The target is the ribonuclease P protein component from a Bacteroidota bacterium.

Target sequence: MRQTFRKEERLKSGRVIKMLFSHGNTFLLHPFRVNWISSAGESKYPARVLVGVSKKNIKKASERNHLKRLCREAYRKNKYLLYDYLEGRNINCDFSMIYIGRSKPDYTTVEKKIILLLKRLISELDLQPAENKTL

Starting nanobody, numbered sequentially like the target: QVQLVESGGGLVQPGGRLRLSCAASGFTSSIVARQWYRQSPGTERELVAAITRLGRYTDYGDSVKGRFTISRDNAKTTVYLEMNSLKPEDTATYYCSALTLSGQYWGRGTQVTVSS

In silico complex, binder last:
């Protein structure tokens, strides 16, 4: 299944990435560690994501790259779960999903975990007091 | 019972236009996104366009961006695909889809054929 994953949906700014890891919220949903930060909803795309795989746990670069592709495909397919929530609250979210498992899971396993991860991120965002942009 | 019904497919000349419609009914949980996919024989199904529940975010496949437009009619729960500047490569079965928290649902598909 082919789907678009625009450059504006990828978290690439070194400054924002540093902010995410130094000031962001964190949770673990094995095999993923997630860092996230929310802001007022002004962007064309409501979320930016960084997908990573732990070098400590997956030593071969080819295996890490394959796993990143599985994660990106699963996110691309299911990101609208998160987008619907962010749209409804008029907020944006920058986040990372870092695979910290030692196994090499298949696509179906990765997708199930990413769906759970997105639902968990939504519940985490929902606990945060909203600072909506109102006029 | 959940239903997604496509209409508006057909035969059109290169450079032509078509408008597909997808009516949704029977959903008990919120649809988080409405989507159009297409599939040609021997290929994988590919995303053509997507729109979020409130319509704020849209997305398009690279091969159709600038030529196709997804939209919806909130009053009637219908989603549209306006297809302009059609090419033979756009020939496919077009499926509408609805993504919910409980899963993804599919219509039966409508055939679009672009041929002189």
């Amino acid at each position: 299944m082919r789907q678009t994953f625009r450059k504006e949906e990828r978290l690439k700014s070194g400054r924002v990435i540093k902010m995410l890891f130094s000031h962001g919220n964190t949770f673990l949903l094995h095999p993923f560690r997630v860092n996230w930060i929310s802001s007022a909803g002004e962007s064309k795309y409501p979320a930016r994501v960084l997908v990573g795989v732990s070098k400590k746990n997956i030593k071969k670069a080819s295996e890490r790259n394959h796993l990143k592709r599985l994660c990106r495909e699963a996110y691309r397919k299911n990101k609208y779960l998160l987008y619907d929530y962010l749209e409804g609250r008029n907020i944006n979210c920058d986040f990372s999903m870092i695979y910290i498992g030692r196994s090499k899971p298949d696509y179906t396993t990765v997708e199930k975990k990413i769906i759970l991860l997105l639902k968990r991120l939504i519940s985490e965002l929902d606990l945060q007091p909203a600072e909506n942009k109102t006029l | 019972q959940v239903q997604l019904v496509e209409s508006g497919g057909g035969l059109v000349q290169p450079g032509g236009r078509l408008r597909l419609s997808c009516a949704a009914s029977g959903f008990t949980s919120s649809i988080v996104a409405r989507q159009w996919y297409r599939q040609s024989p021997g290929t994988e199904r590919e995303l053509v366009a997507a729109i979020t529940r409130l319509g704020r975010y849209t997305d398009y496949g690279d091969s159709v961006k600038g030529r196709f437009t997804i939209s919806r009619d909130n009053a009637k729960t219908t989603v549209y695909l306006e297809m302009n500047s059609l090419k033979p490569e756009d020939t496919a079965t077009y499926y509408c889809s609805a993504l919910t928290l409980s899963g993804q649902y599919w219509g039966r598909g409508t055939q679009v054929t672009v041929s002189s």

All structures and changes in binding here come from computation, not experiment.

Step 1. What happens when the nanobody's CDR2 receives T52->K, L54->N and Y57->F?

Prediction: The combination is predicted to be severely damaging. In the starting design, T52 and the L54 backbone hydrogen-bond to target E87, while Y57 rests against target K44, Y45, P46 and E87. The variant has no reliable pose, so its contacts cannot explain the loss.

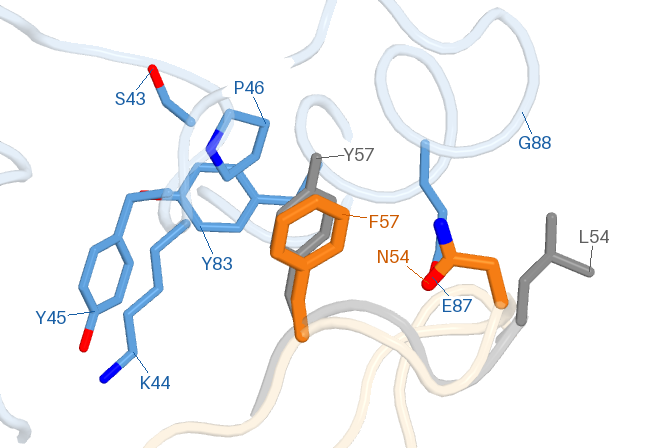
Y57->F and L54->N, overlaid on the earlier pose near target Y45 and E87, with old side chains gray, new ones orange and target residues blue. Here and below, any dashes link polar atoms that lie close in one sampled model; some don't hold up in repeat predictions, and the text doesn't count them.

Step 2. How does the starting design respond to V32->A in CDR1 with R53->K and R56->K in CDR2?

Prediction: These mutations are predicted to be beneficial and form the new incumbent. The contacts survive: A32 lies against target L81 and D84, K53 forms a salt bridge with D84, and K56 hydrogen-bonds to E87 and N90. Binder L54 loses its hydrogen bond, but binder L99 and L101 gain packing on target N78 and L81, respectively. Smaller side chains may let the loops settle closer.

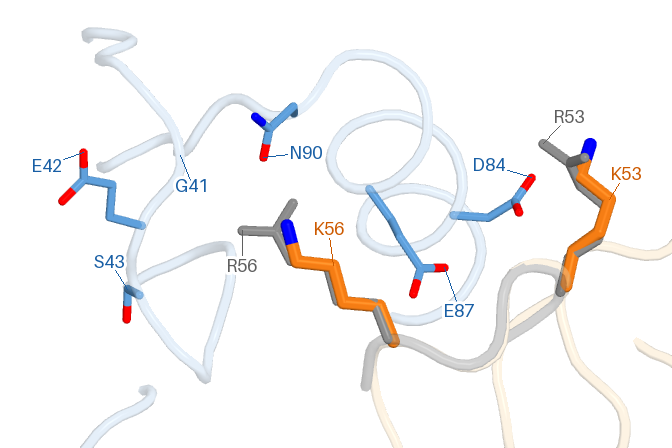
R56->K and R53->K near target D84, E87 and N90.

Step 3. What do T100->S and Q104->R in CDR3 do to the incumbent?

Prediction: The pair is computed to be favorable and is carried forward. Position 100 only grazes target L81 either way. Q104 has no steady partner, whereas the longer R104 hydrogen-bonds to target N78 and the K77 backbone, a plausible source of the gain. The binder also gives up A32's packing and K53's salt bridge while gaining backbone hydrogen bonds from A33 and K53 to target D84, and from L54 to E87.

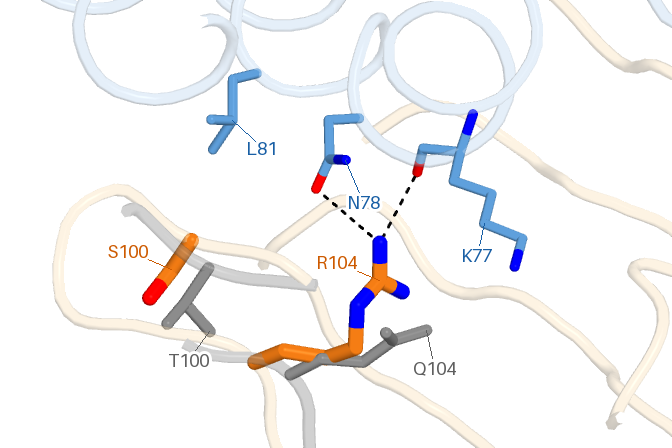
Q104->R and T100->S near target K77, N78 and L81.

Step 4. How does the incumbent fare with T52->K, K56->Y and L99->I?

Prediction: A much weaker binder is expected. The mutations replace two hydrogen-bond partners of target E87 and a leucine touching N78 and L81. No trustworthy pose emerges, as with the earlier K52 variant, hinting that lysine fits poorly there despite the nearby negative charge.

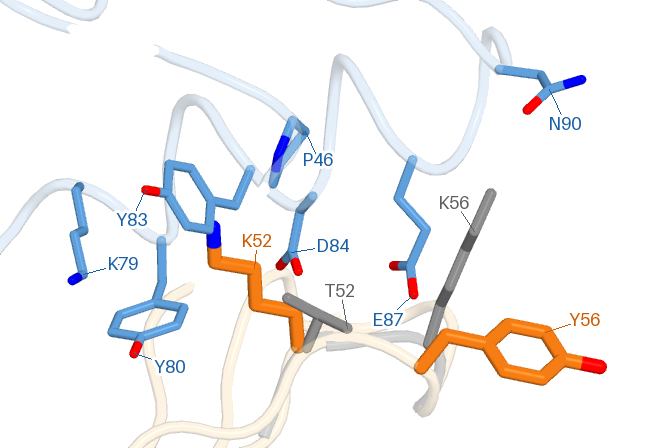
T52->K and K56->Y, overlaid on the earlier pose near target Y83, E87 and N90.

Step 5. What is the effect of A50->M and L54->E in CDR2?

Prediction: The effect is predicted to be strongly deleterious. M50 still meets target Y80 and E54 keeps leucine's contacts with E87, but binder K53 stops packing on target D84 and binder D59 loses its salt bridge to K79. Methionine may crowd Y80, and glutamate may repel E87.

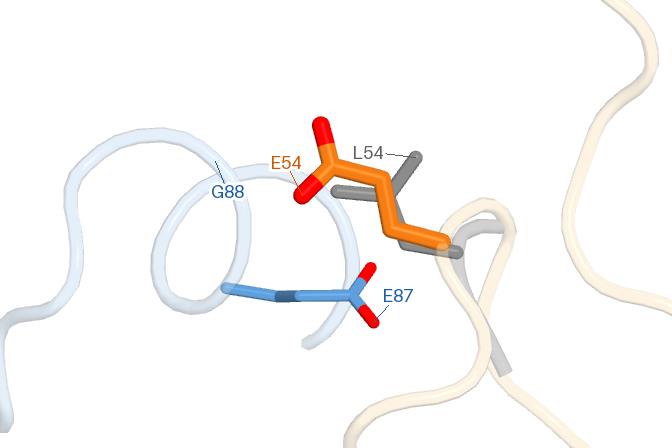
L54->E beside target E87 and G88.

Step 6. What follows from K53->H and S100->V?

Prediction: The change is computed to be unfavorable. K53 packs and hydrogen-bonds at target D84, which the shorter, mostly neutral histidine hardly reaches. V100 remains peripheral. Although binder A32 regains its packing, A33 and L54 lose their backbone hydrogen bonds, suggesting a looser grip on the target's acidic patch.

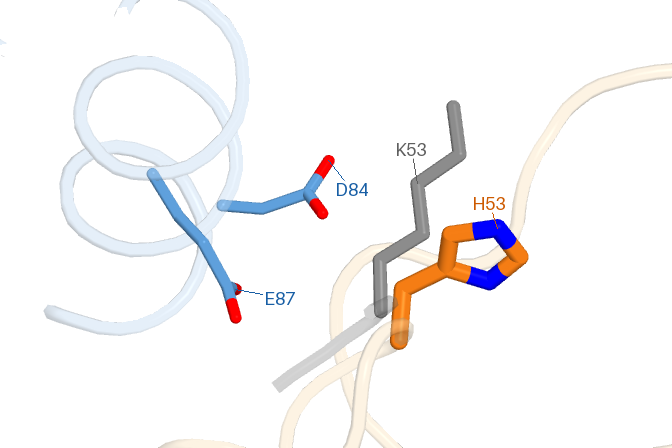
K53->H near target D84 and E87.

Step 7. How do K56->V and S100->Y compare with the incumbent?

Prediction: This variant is expected to be a weaker binder. V56 still touches target E87 but lacks lysine's hydrogen bonds to E87 and N90, and binder G55 loses its bond to E87 too. Y100 only brushes target L81, so the lost polar contacts are the likelier cause.

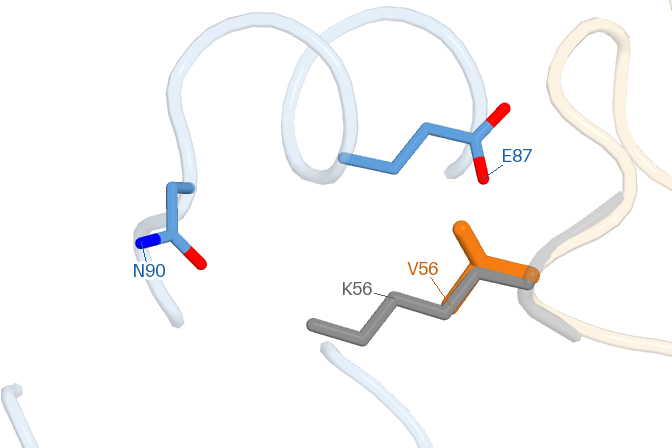
K56->V near target E87 and N90.

Step 8. What comes of G55->A, Y57->F and L101->R?

Prediction: The trio is predicted to be deleterious. A55 loses glycine's backbone bond to target E87, perhaps because the turn needs glycine's flexibility. F57 leaves target K44 and P46 for Y80 and Y83. R101 keeps the backbone bond to target K119 and adds packing on I122, but the binder's backbone bonds to D84 disappear.

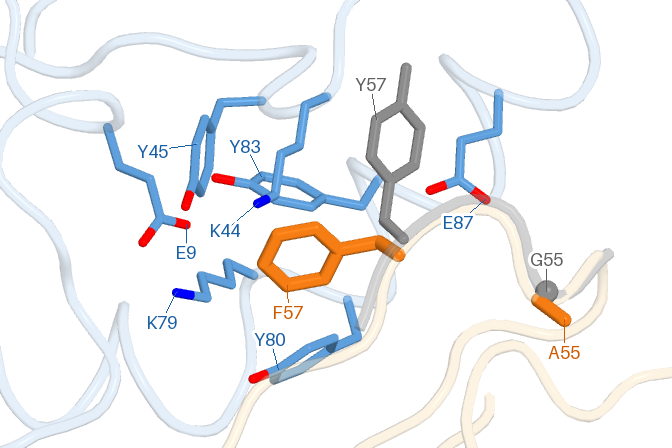
Y57->F and G55->A near target Y45, Y80, Y83 and E87.

Step 9. What results from K56->I, Y57->D and L99->Y?

Prediction: The set is computed to be highly unfavorable. I56 retains only packing on target E87. D57 replaces a broad ring with a negative charge close to target E9, probably a repulsive pairing. Y99 adds a hydrogen bond to target N78, but binder G55 and L101 lose their backbone bonds.

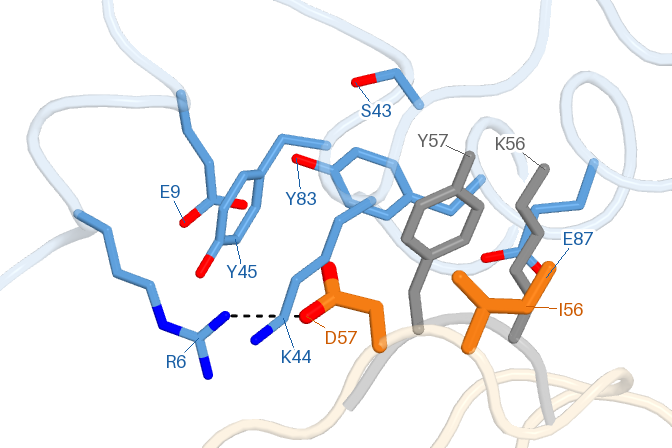
Y57->D and K56->I near target E9, Y45, Y83 and E87.

Step 10. How does the interface take T52->A, L99->S and L101->P?

Prediction: Binding is predicted to weaken sharply. A52 touches target Y80 but has no hydroxyl for E87. The small, polar S99 loses leucine's packing on target N78 and L81. P101, lacking an amide hydrogen, no longer bonds to target K119. Any of these losses could contribute.

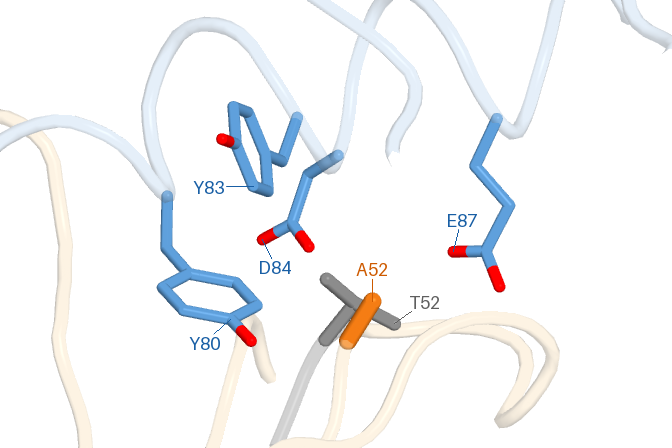
T52->A near target Y80, Y83 and E87.

Step 11. What do K56->R and Y57->D bring?

Prediction: They are predicted to be damaging. R56 bonds to the backbone of target E87 but misses N90. D57 trades tyrosine's packing for a salt bridge with target R6, while binder L54, G55 and Y60 lose backbone bonds. One new charge pair apparently cannot replace that network.

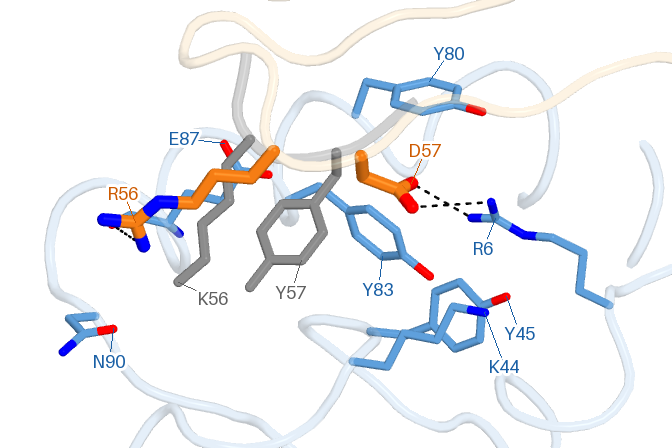
Y57->D and K56->R near target R6, Y45 and E87.

Step 12. What happens with A33->L in CDR1 and R104->M in CDR3?

Prediction: The result is expected to be a far weaker binder. L33 still contacts target Y80 but loses the backbone bond to D84. Methionine cannot supply arginine's hydrogen bonds to target K77 and N78. New framework contacts with the target's N-terminus suggest that the nanobody shifts.

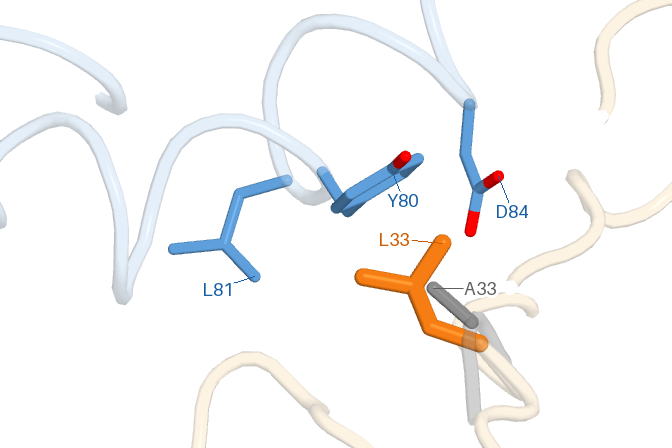
A33->L near target Y80, L81 and D84.

Step 13. How does CDR2 respond to A50->Y, Y57->K and D59->W?

Prediction: The mutations are predicted to be strongly deleterious, and no dependable pose is found. In the incumbent, A50 lies against target Y80, Y57 covers the K44 to P46 loop, and D59 forms salt bridges with R6 and K79. Added bulk and lost charge pairing are plausible culprits.

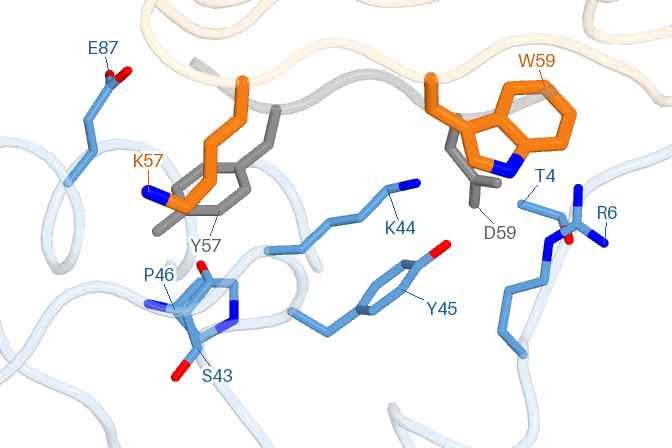
Y57->K and D59->W near target R6, K44 and Y45.

Step 14. What is the outcome of L54->P, K56->S and Y57->F?

Prediction: It is computed to be very unfavorable. Proline cannot donate L54's backbone bond to target E87. S56 bonds to E87 but not N90, and F57 moves off P46 and E87 toward Y80 and Y83. Binder G55 and A33 also lose backbone bonds, so the turn probably sits differently.

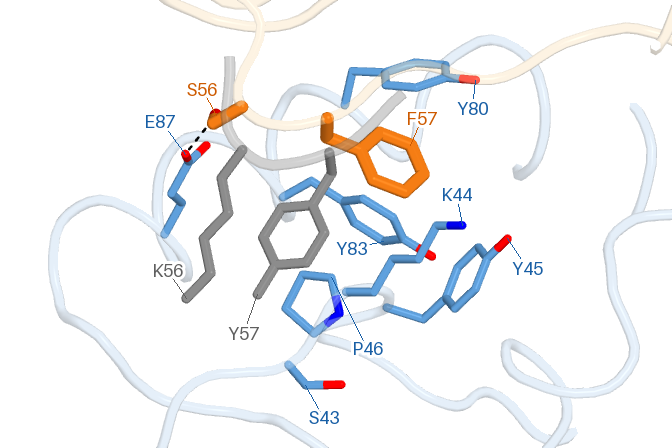
Y57->F and K56->S near target Y45, Y83 and E87.

Step 15. What do T52->I and S100->Y do together?

Prediction: They are predicted to be severely damaging. I52 packs against target Y83, D84 and E87 but cannot make threonine's hydrogen bond to E87, and Y100 again has little contact. Every replacement tried at 52 accompanies a large loss, suggesting that both small size and the hydroxyl matter, although none is tested alone.

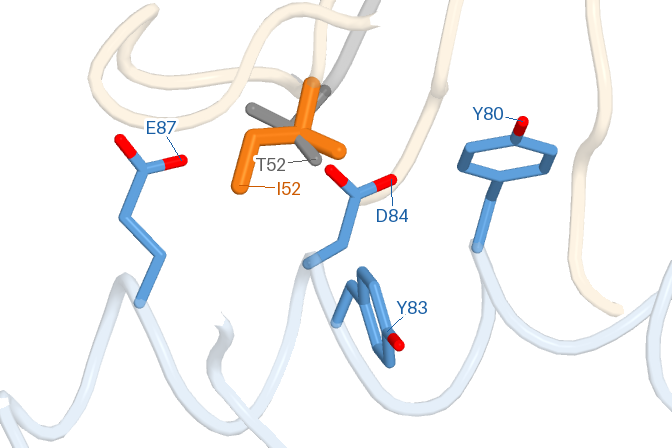
T52->I near target Y83, D84 and E87.

Step 16. How do Y57->T and L99->T affect the incumbent?

Prediction: A much weaker binder is expected. T57 gains hydrogen bonds to target E87 and the K44 backbone, but binder residues 54 to 56 all lose their backbone bonds to E87. The shorter T99 keeps target L81 and loses N78. The new bonds seem to displace a more valuable arrangement.

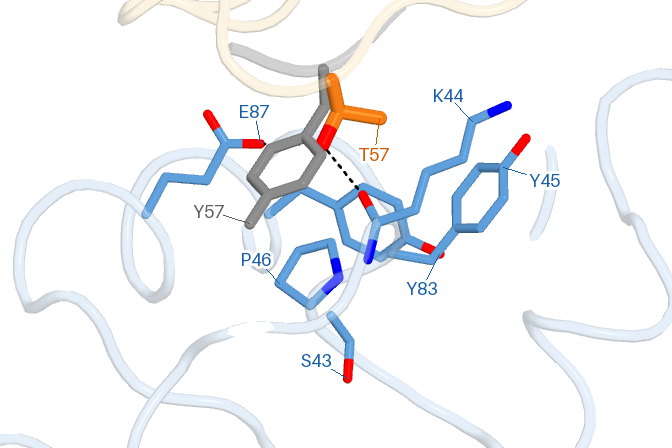
Y57->T near target K44, Y45 and E87.

Step 17. What follows from K53->L and L99->I?

Prediction: The pair is predicted to be deleterious. L53 makes backbone bonds to target D84 and E87 but lacks lysine's charge and its packing on D84, and binder G55 loses its bond to E87. I99 keeps leucine's partners, so the contacts point tentatively to position 53.

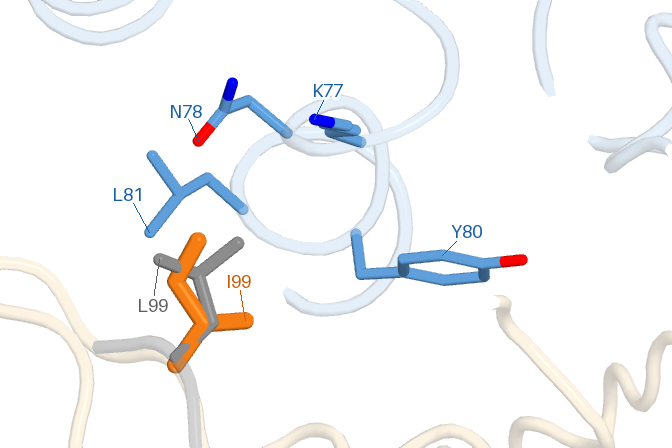
L99->I near target N78 and L81.

The best design is the incumbent from step 3, carrying V32->A, R53->K, R56->K, T100->S and Q104->R. Its modelled interface is confident, and it is predicted to bind far better than the starting nanobody.

Final sequence: QVQLVESGGGLVQPGGRLRLSCAASGFTSSIAARQWYRQSPGTERELVAAITKLGKYTDYGDSVKGRFTISRDNAKTTVYLEMNSLKPEDTATYYCSALSLSGRYWGRGTQVTVSS

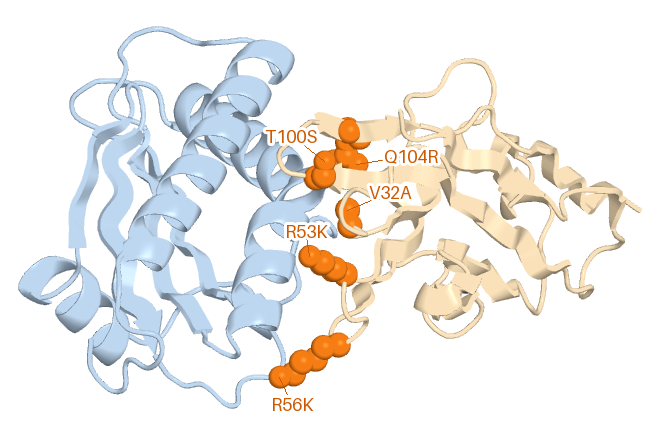
The final complex, with the target pale blue, the binder pale orange and the mutated side chains as orange spheres.

The predictions favor a binder whose CDR2 wraps target E87, with threonine at 52, backbone hydrogen bonds from L54, G55 and K56, and lysines at 53 and 56 beside target D84 and N90. They also favor alanines at 33 and 50 against target Y80, tyrosine at 57 over the K44 to P46 loop, and aspartate at 59 for target R6 and K79. In CDR3, the preferred residues are leucine at 99 on target N78 and L81, leucine at 101 with its backbone bonded to K119, and arginine at 104 reaching K77 and N78. Position 100 makes little contact.

Because mutations are tested in groups, these individual preferences are inferences. The predictions argue against bulk at binder positions 33, 50 and 52, acidic residues at 54 or 57, proline at 54 or 101, and new contacts gained at the expense of the backbone bonds to target D84 and E87.